The starting design is a nanobody (VHH) that sits against the strands of a cupredoxin domain-containing protein from Pontibacter. All structures and binding effects here are computational predictions, not experimental measurements.

Target sequence: MKNTLLLLCCLTLLNGLLPSFGSSSLGSHRVEIVQMRFQPAELSVKKGDTVVFVNKDVVTHNVTEESGKSWKSPALASGESWIVVVSRTSDYYCSFHPMMKGKILIE

Starting nanobody: QVQLQESGGGLVQAGGSLRLSCAASGSLGSILAWTWYRQAPGKQREWVATMFFRGDTLYASSVEGRFTLSRDNAKNTVYLQMNSLKPEDTAVYYCNLQQGNTLYWGQGTQVTVSS

The two are predicted to dock like this:
């Protein structure tokens, strides 16, 4: 009786015991402000991820968290950017153009 | 109260390389990100790349694969390695630092890429 298949199973089990070292890295994300819209308008992230908002429009925008106003960027001129560390699901908008809305979802 | 000093700009031929540095000093606290922007004469300012406080990076599509951010936290300095330079990369390059909600700007360094 050949035990070769059993040895392969043991090797795969031993490989399966290796610790996972890279799996929990927090991420960074980009939202572009272009054509009077947030792109993407809805972004899913992990709690603690960062988001950079980049204004690619010719006009000034900002990003203002709607509920509780826990974060609000300064005015962002064309080409400027601003970062938030996301701790909760957030609806946000441009306070200069309140019809411009976005959402960050915590997975 | 936070001061940024860019350096490393200059004249280089197309296809060449430059390394920009941005050193931060003053009332430094918890830095959220370093960002490089560039602005050519008569053009809008363009976001180039951001390094986040954890060390991860994002790049504009126009520079991805050619430009690389790195940092030296002991010196409060970020570097922009610019390879495969094109005449279209000619601009004043500005460093920016975000601490809390506040943005701080450097004075800029000129990069000129001749054809």
């Amino acid at each position: 009786m050949k035990n070769t298949l059993l040895l392969l199973c043991c090797l795969t089990l031993l490989n399966g015991l290796l610790p996972s070292f890279g799996s929990s890295s927090l991420g960074s994300h980009r939202v572009e402000i272009v054509q009077m819209r947030f792109q993407p308008a809805e972004l899913s992230v992990k709690k603690g991820d960062t988001v950079v908002f980049v204004n690619k429009d010719v006009v000034t925008h900002n990003v203002t968290e709607e509920s509780g106003k826990s974060w609000k960027s300064p005015a962002l001129a064309s080409g400027e950017s601003w970062i938030v560390v996301v701790s909760r699901t957030s609806d946000y908008y441009c306070s200069f153009h309140p019809m411009m809305k976005g959402k960050i979802l915590i997975e | 109260q936070v001061q940024l000093q860019e350096s490393g700009g200059g004249l280089v031929q197309a296809g060449g390389s430059l390394r920009l540095s941005c050193a931060a000093s003053g009332s430094l606290g918890s830095i959220l990100a370093w960002t490089w922007y560039r602005q050519a004469p008569g053009k809008q300012r363009e976001w180039v790349a951001t390094m986040f406080f954890r060390g991860d990076t994002l790049y504009a599509s126009s520079v991805e694969g050619r430009f690389t951010l790195s940092r030296d936290n002991a010196k409060n300095t970020v570097y922009l390695q610019m390879n495969s330079l094109k005449p279209e990369d000619t601009a004043v390059y500005y460093c920016n630092l975000q601490q809390g909600n506040t943005l701080y700007w450097g004075q800029g360094t000129q990069v000129t890429v001749s054809s």

Numbering is sequential along each chain, without an antibody scheme. The binder's CDR2 covers target Ser28, Arg30, Thr50 and Val52, while CDR3 lies against target Trp82 and Ile83. In the binder's framework, Tyr37 hydrogen-bonds to target Ser81, and Arg45 forms a salt bridge with target Glu80.

Every edit is in the binder. Each design is compared with the parent sequence, the best so far, and its edits carry forward only if it improves on that parent.

## Design 1

The edit p.Thr35Gln lengthens a CDR1 residue that grazes target Ser81 and Ile83. Predicted affinity drops sharply. Gln35 hydrogen-bonds to Ser81 and packs against Ile83, so the contacts do not explain the loss.

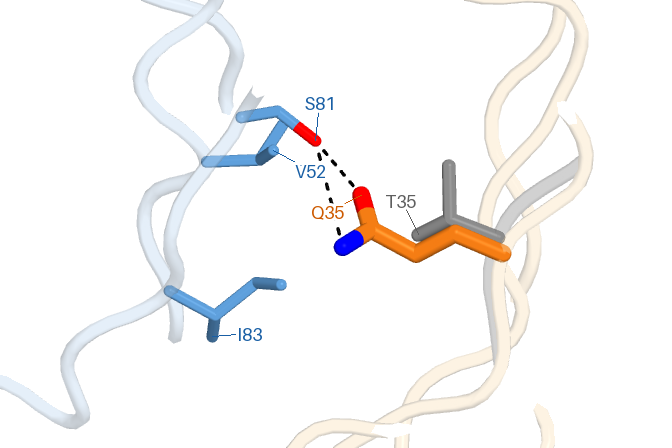
p.Thr35Gln near target Val52, Ser81 and Ile83, with the old side chain gray, the new one orange and target residues blue. In every panel, a dashed line is a polar contact in that particular model; the text counts only contacts that most of the models share.

## Design 2

Here p.Phe53Asp, p.Arg54Phe and p.Thr57Tyr change CDR2. Phe53 rests on target Thr50 and Val85, Arg54 touches target Leu26 and hydrogen-bonds to the Gly48 backbone, and Thr57 has no steady partner. Relative to the parent sequence, the edits make a much poorer predicted binder. Asp53 and Tyr57 hold no lasting contact, and Phe54 lies on target Ser28. Losing both nonpolar packing and a hydrogen bond probably loosens the loop.

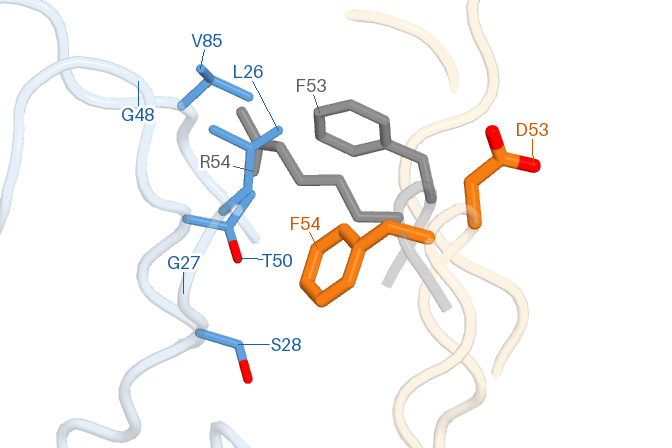
p.Arg54Phe and p.Phe53Asp with target Leu26, Ser28, Gly48, Thr50 and Val85.

## Design 3

In CDR1, p.Ala33Thr enlarges a residue lying against target Ile83. The modelled complex binds far less tightly than the parent's. No reliable pose emerges, perhaps because a branched side chain has too little room here.

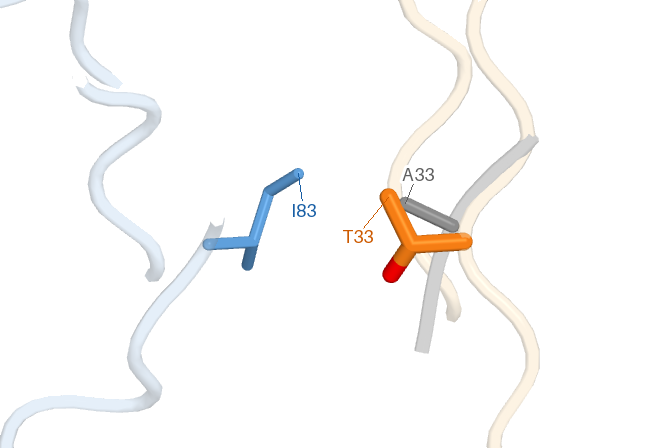
p.Ala33Thr laid onto the parent's pose beside target Ile83.

## Design 4

This design combines p.Arg54Trp, p.Leu58Gln and p.Asn101Met. Arg54 meets target Leu26 and Gly48, Leu58 covers target Ser28, His29 and Arg30, and Asn101 in CDR3 contacts target Trp82. Predicted affinity goes down. The pose shifts: Trp54 lies on Ser28, Gln58 only brushes Arg30, and Met101 adds target Trp71 while keeping the backbone bond to Trp82. Weaker CDR2 and framework packing may outweigh that addition.

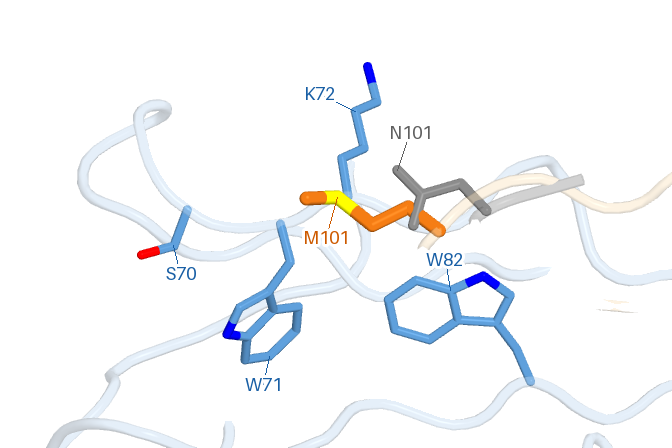
p.Asn101Met with target Ser70, Trp71, Lys72 and Trp82.

## Design 5

The edits are p.Leu32Thr, p.Ala33Ser and p.Asp56Val. Leu32 grazes target Ile83 and Val85, Ala33 touches Ile83, and Asp56 hydrogen-bonds to target Ser28. Together they make a far poorer predicted binder than the parent. The pose is uncertain. Hydroxyls beside a nonpolar patch and a valine unable to make aspartate's side-chain bonds could each contribute.

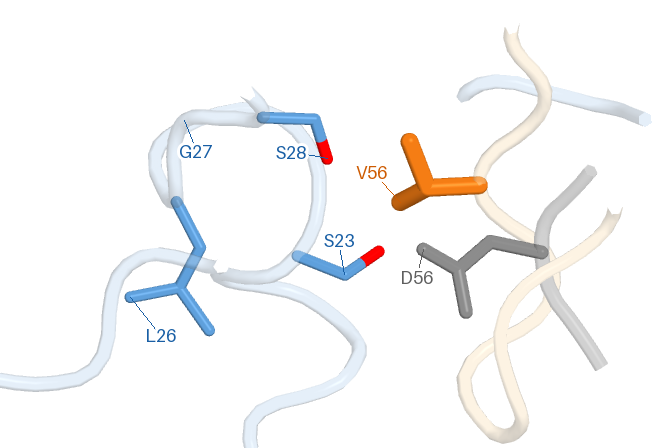
p.Asp56Val with target Ser23, Leu26, Gly27 and Ser28.

## Design 6

With p.Phe53Leu, an aliphatic side chain replaces the ring on target Thr50 and Val85. The complex is expected to be much weaker than the parent's. Leu53 keeps neither contact, suggesting that hydrophobicity is not enough without the ring's reach and flat face.

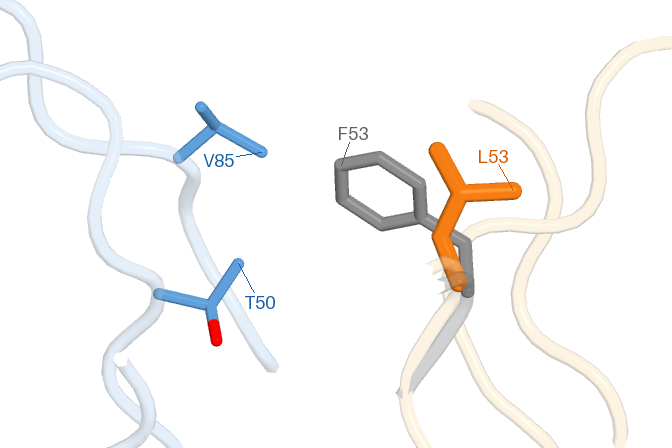
p.Phe53Leu beside target Thr50 and Val85.

## Design 7

The edits p.Arg54Leu, p.Asp56Thr and p.Gln98Phe replace residues that hydrogen-bond to the target backbone at Gly48, Ser28 and Ile83, respectively. Predicted affinity falls steeply. No dependable pose is found. Leucine and phenylalanine side chains cannot hydrogen-bond, which may matter, but the edits cannot be judged separately.

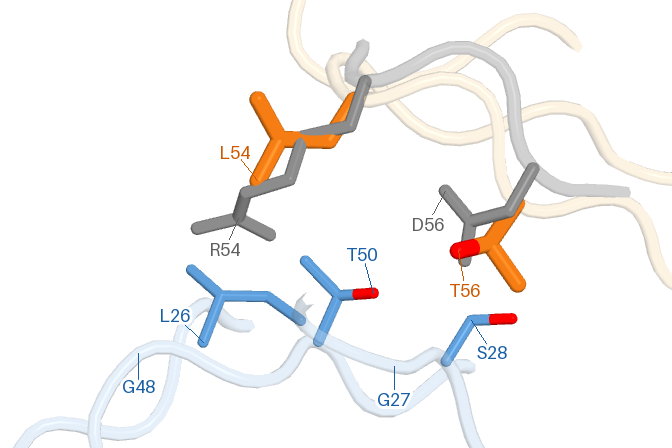
p.Arg54Leu and p.Asp56Thr laid onto the parent's pose near target Leu26, Ser28 and Gly48.

## Design 8

The edit p.Leu32Ala trims a residue in light contact with target Ile83 and Val85. It makes the nanobody a much poorer predicted binder than the parent, with no trustworthy pose. Such light contact hardly explains this, so Leu32 may also support the shape of CDR1.

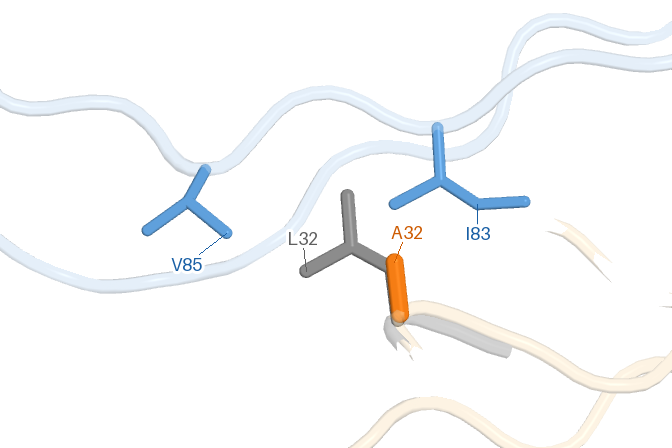
p.Leu32Ala laid onto the parent's pose near target Ile83 and Val85.

## Design 9

Next, p.Phe53Asn puts a small amide in place of the ring on target Thr50 and Val85. The modelled complex binds less tightly than the parent's. Asn53 finds no steady partner, again pointing to the ring's value, although the contacts do not show why leucine costs more.

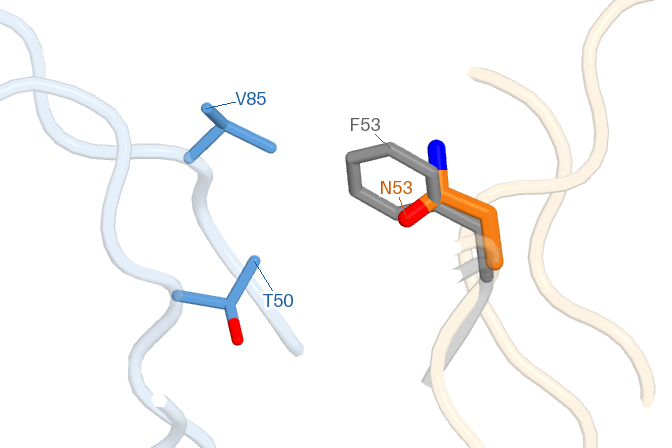
p.Phe53Asn beside target Thr50 and Val85.

## Design 10

This design carries p.Ser30Asp, p.Phe52Asp and p.Leu103Gln. Binder Ser30 has no steady contact, Phe52 touches target Ser28, Thr50, Val52 and Ile83, and Leu103 touches target Pro74 and Trp82. Predicted affinity goes up, and all three edits enter the parent sequence.

Asp30 remains free, Asp52 hydrogen-bonds to target Thr50, and Gln103 bonds to the target Ser81 backbone. Binder Thr50 and Leu58 gain packing on target Val52, and Asp56 on target Gly27. The new polar pairings and packing plausibly outweigh the loss of Asp56's bond to the Ser28 side chain and Asn101's hold on Trp82, though no edit can be credited alone.

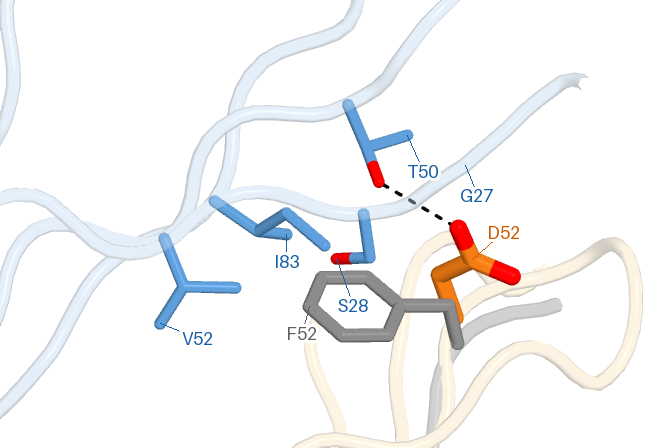
p.Phe52Asp with target Ser28, Thr50, Val52 and Ile83.

## Design 11

The edits are p.Leu32Tyr, p.Asp52Arg and p.Arg54Gly. Leu32 touches target Ile83, Asp52 bonds to target Thr50, and Arg54 now only skims target Gly48. The result is a far poorer predicted binder than the new parent. With no clear pose, crowding by tyrosine or arginine and added flexibility from glycine are all possible causes.

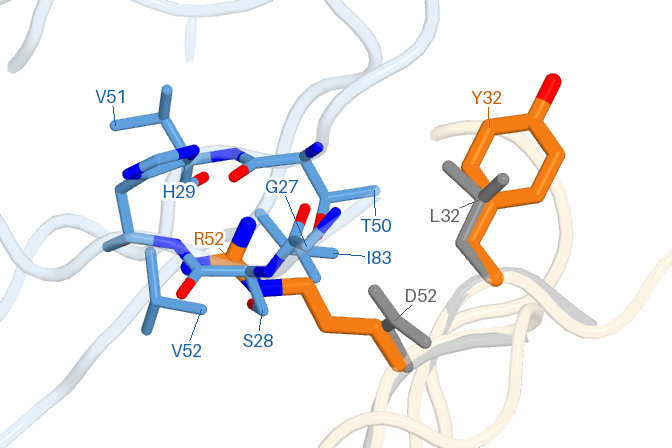
p.Asp52Arg and p.Leu32Tyr laid onto the parent's pose near target Ser28, Thr50, Val52 and Ile83.

## Design 12

On its own, p.Arg54Leu replaces the arginine skimming target Gly48. The complex is predicted to bind far less tightly than the parent's, and its pose is unreliable. Arginine's long, polar side chain may suit this edge of the site better than its light contact suggests.

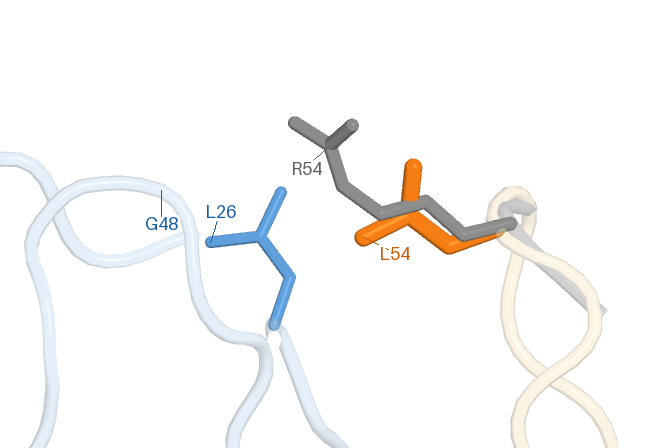
p.Arg54Leu laid onto the parent's pose near target Leu26 and Gly48.

## Design 13

The edit p.Ala33Gly removes the methyl group resting on target Ile83. Predicted affinity rises, and Gly33 joins the parent sequence. Glycine only grazes Ile83, but binder Thr50 now packs against that residue and Gln103 against target Trp82. Less bulk probably lets the surfaces settle together, consistent with the loss seen for threonine at position 33.

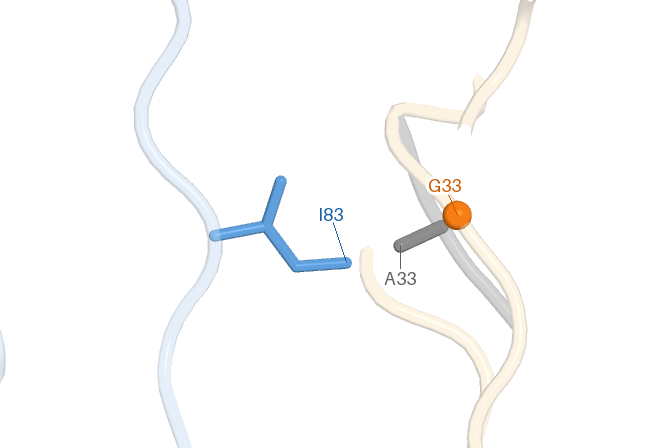
p.Ala33Gly beside target Ile83.

## Design 14

Here p.Leu32Arg, p.Gly33Lys and p.Asp56Asn come together. Leu32 brushes target Ile83 and Val85, Gly33 brushes Ile83, and Asp56 lies on target Gly27. The edits make a much poorer predicted binder than the parent. No convincing pose forms, possibly because long, charged side chains fit badly against the nonpolar patch.

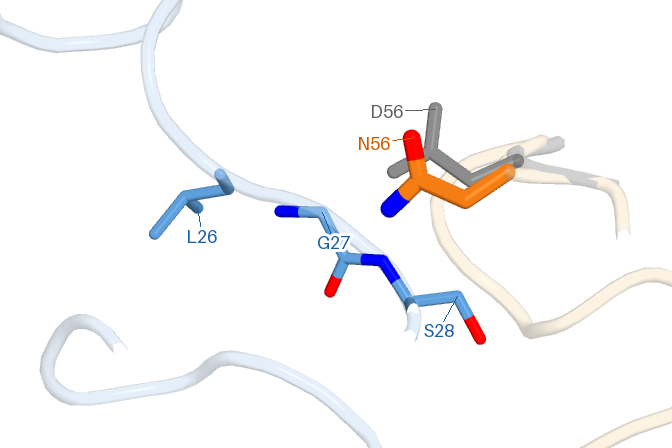
p.Asp56Asn laid onto the parent's pose near target Leu26, Gly27 and Ser28.

## Design 15

The edit p.Thr35Ala shortens the residue grazing target Ser81 and Ile83. The modelled complex is far weaker than the parent's. Ala35 loses those contacts, although binder Asn101 gains a bond to the target Lys72 backbone and Trp105 packs on target Glu80. Since glutamine also fares badly, threonine's size and shape seem to matter.

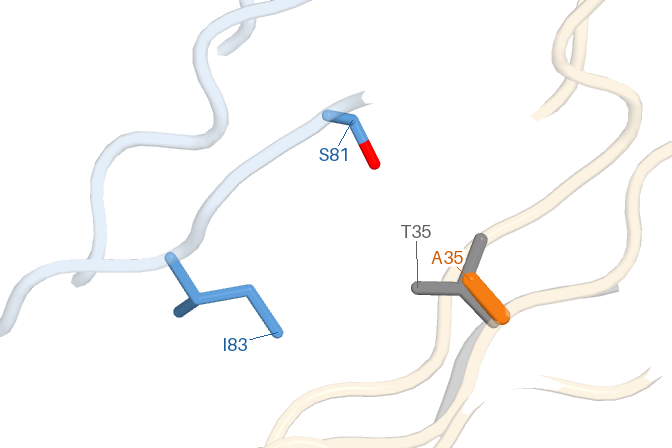
p.Thr35Ala near target Ser81 and Ile83.

## Design 16

This design combines p.Gly33Leu, p.Asp52Phe and p.Leu58Gly. Gly33 sits by target Ile83, Asp52 bonds to target Thr50, and Leu58 spans target Ser28, His29, Arg30 and Val52. Predicted affinity plunges. The binder adopts another pose, with Phe52 on target Ser70 and Trp71, and Leu33 and Gly58 making only glancing contact. Added bulk at 33 and lost packing at 58 may both disfavor the original fit.

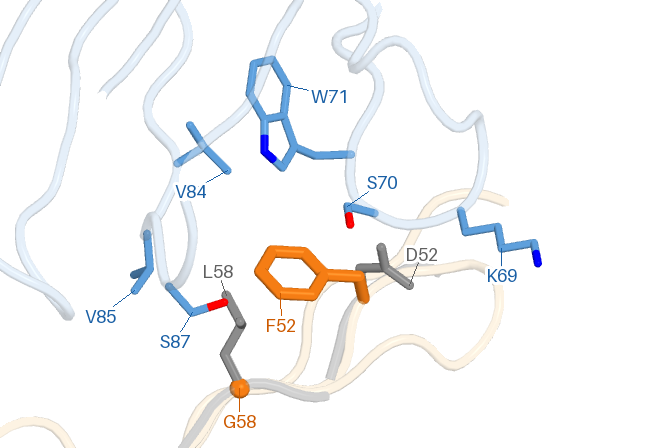
p.Asp52Phe and p.Leu58Gly, with the parent laid onto the new pose, near target Ser70, Trp71 and Ser87.

## Design 17

The edits are p.Leu32Val, p.Gly100Ser and p.Gln103Phe. Leu32 grazes target Ile83 and Val85, Gly100 grazes target Trp82, and Gln103 touches Trp82 and bonds to the target Ser81 backbone. The variant is a roughly equivalent predicted binder, so the parent stays.

Val32 packs on Ile83, Ser100 has no steady partner, and Phe103 lies against target Pro74, Leu76 and Trp82. Binder Asn101 gains hydrogen bonds, while Tyr37 and Gln98 lose some packing and the bond from position 103 disappears. Gains and losses appear to cancel.

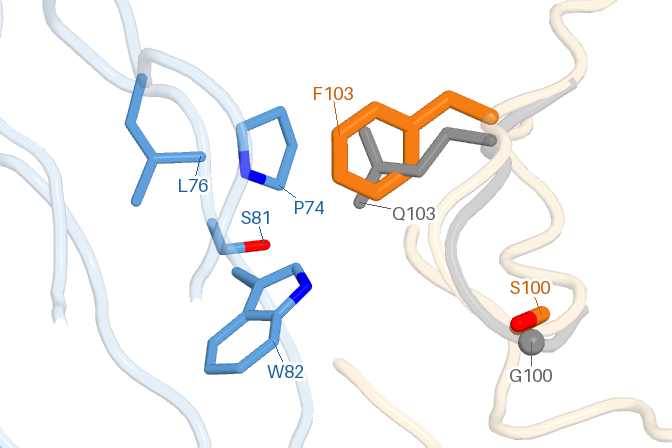
p.Gln103Phe and p.Gly100Ser with target Pro74, Leu76, Ser81 and Trp82.

## Design 18

Here p.Leu32Val accompanies p.Gly33Asp and p.Asp56Val. Leu32 and Gly33 lightly touch target Ile83, and Asp56 rests on target Gly27. The complex is expected to bind much less tightly than the parent's. In a different pose, Asp33 bonds to target His97, Val56 meets target Val58, and Val32 has no steady contact. Because Val32 is tolerated in design 17, the other two edits are likelier causes.

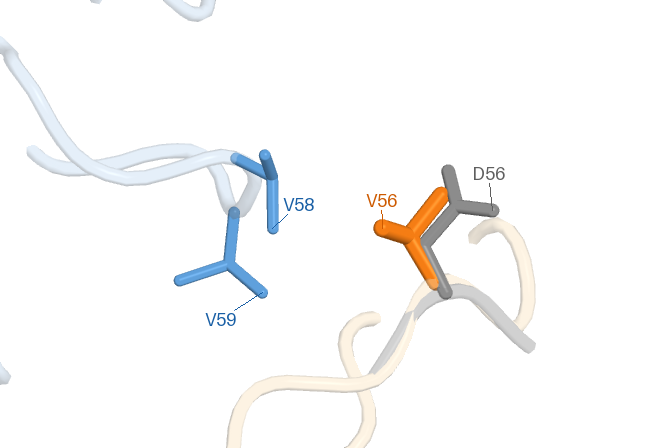
p.Asp56Val, with the parent laid onto the new pose, near target Val58 and Val59.

## What the target favors

Design 13 is the best overall, carrying p.Ser30Asp, p.Ala33Gly, p.Phe52Asp and p.Leu103Gln. It is predicted to bind far better than the starting design, with a confidently modelled interface.

Final nanobody: QVQLQESGGGLVQAGGSLRLSCAASGSLGDILGWTWYRQAPGKQREWVATMDFRGDTLYASSVEGRFTLSRDNAKNTVYLQMNSLKPEDTAVYYCNLQQGNTQYWGQGTQVTVSS

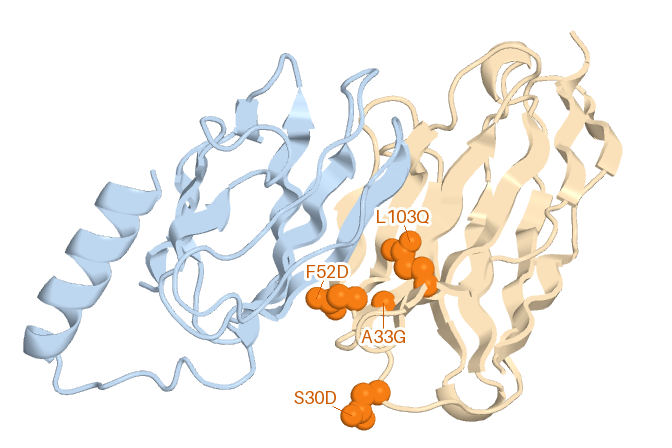
The final complex, with the target pale blue, the binder pale orange and side chains that differ from the start as orange spheres.

The predictions favor a close fit around target Ile83: glycine at binder position 33, threonine at 35 and an aliphatic residue larger than alanine at 32. In CDR2, they favor the Phe53 ring on target Thr50 and Val85, and the long, polar Arg54, which in the final model touches target Leu26 and bonds to the Gly48 backbone. Binder Thr50 and Leu58 cover target Val52.

Polar partners complete the modelled interface. Binder Asp52 pairs with target Thr50, and Gln98 and Gln103 bond to the target backbone on either side of Trp82, although Asp52 and Gln103 are supported only as part of a group. The unedited framework supplies Tyr37 at target Ser81, Arg45 at target Glu80, and Trp47 on target Arg30 and Val54.

The predictions argue against adding bulk at binder position 33, resizing Thr35, trimming Leu32 to alanine, or giving up Phe53 or Arg54, even when the replacement makes new contacts.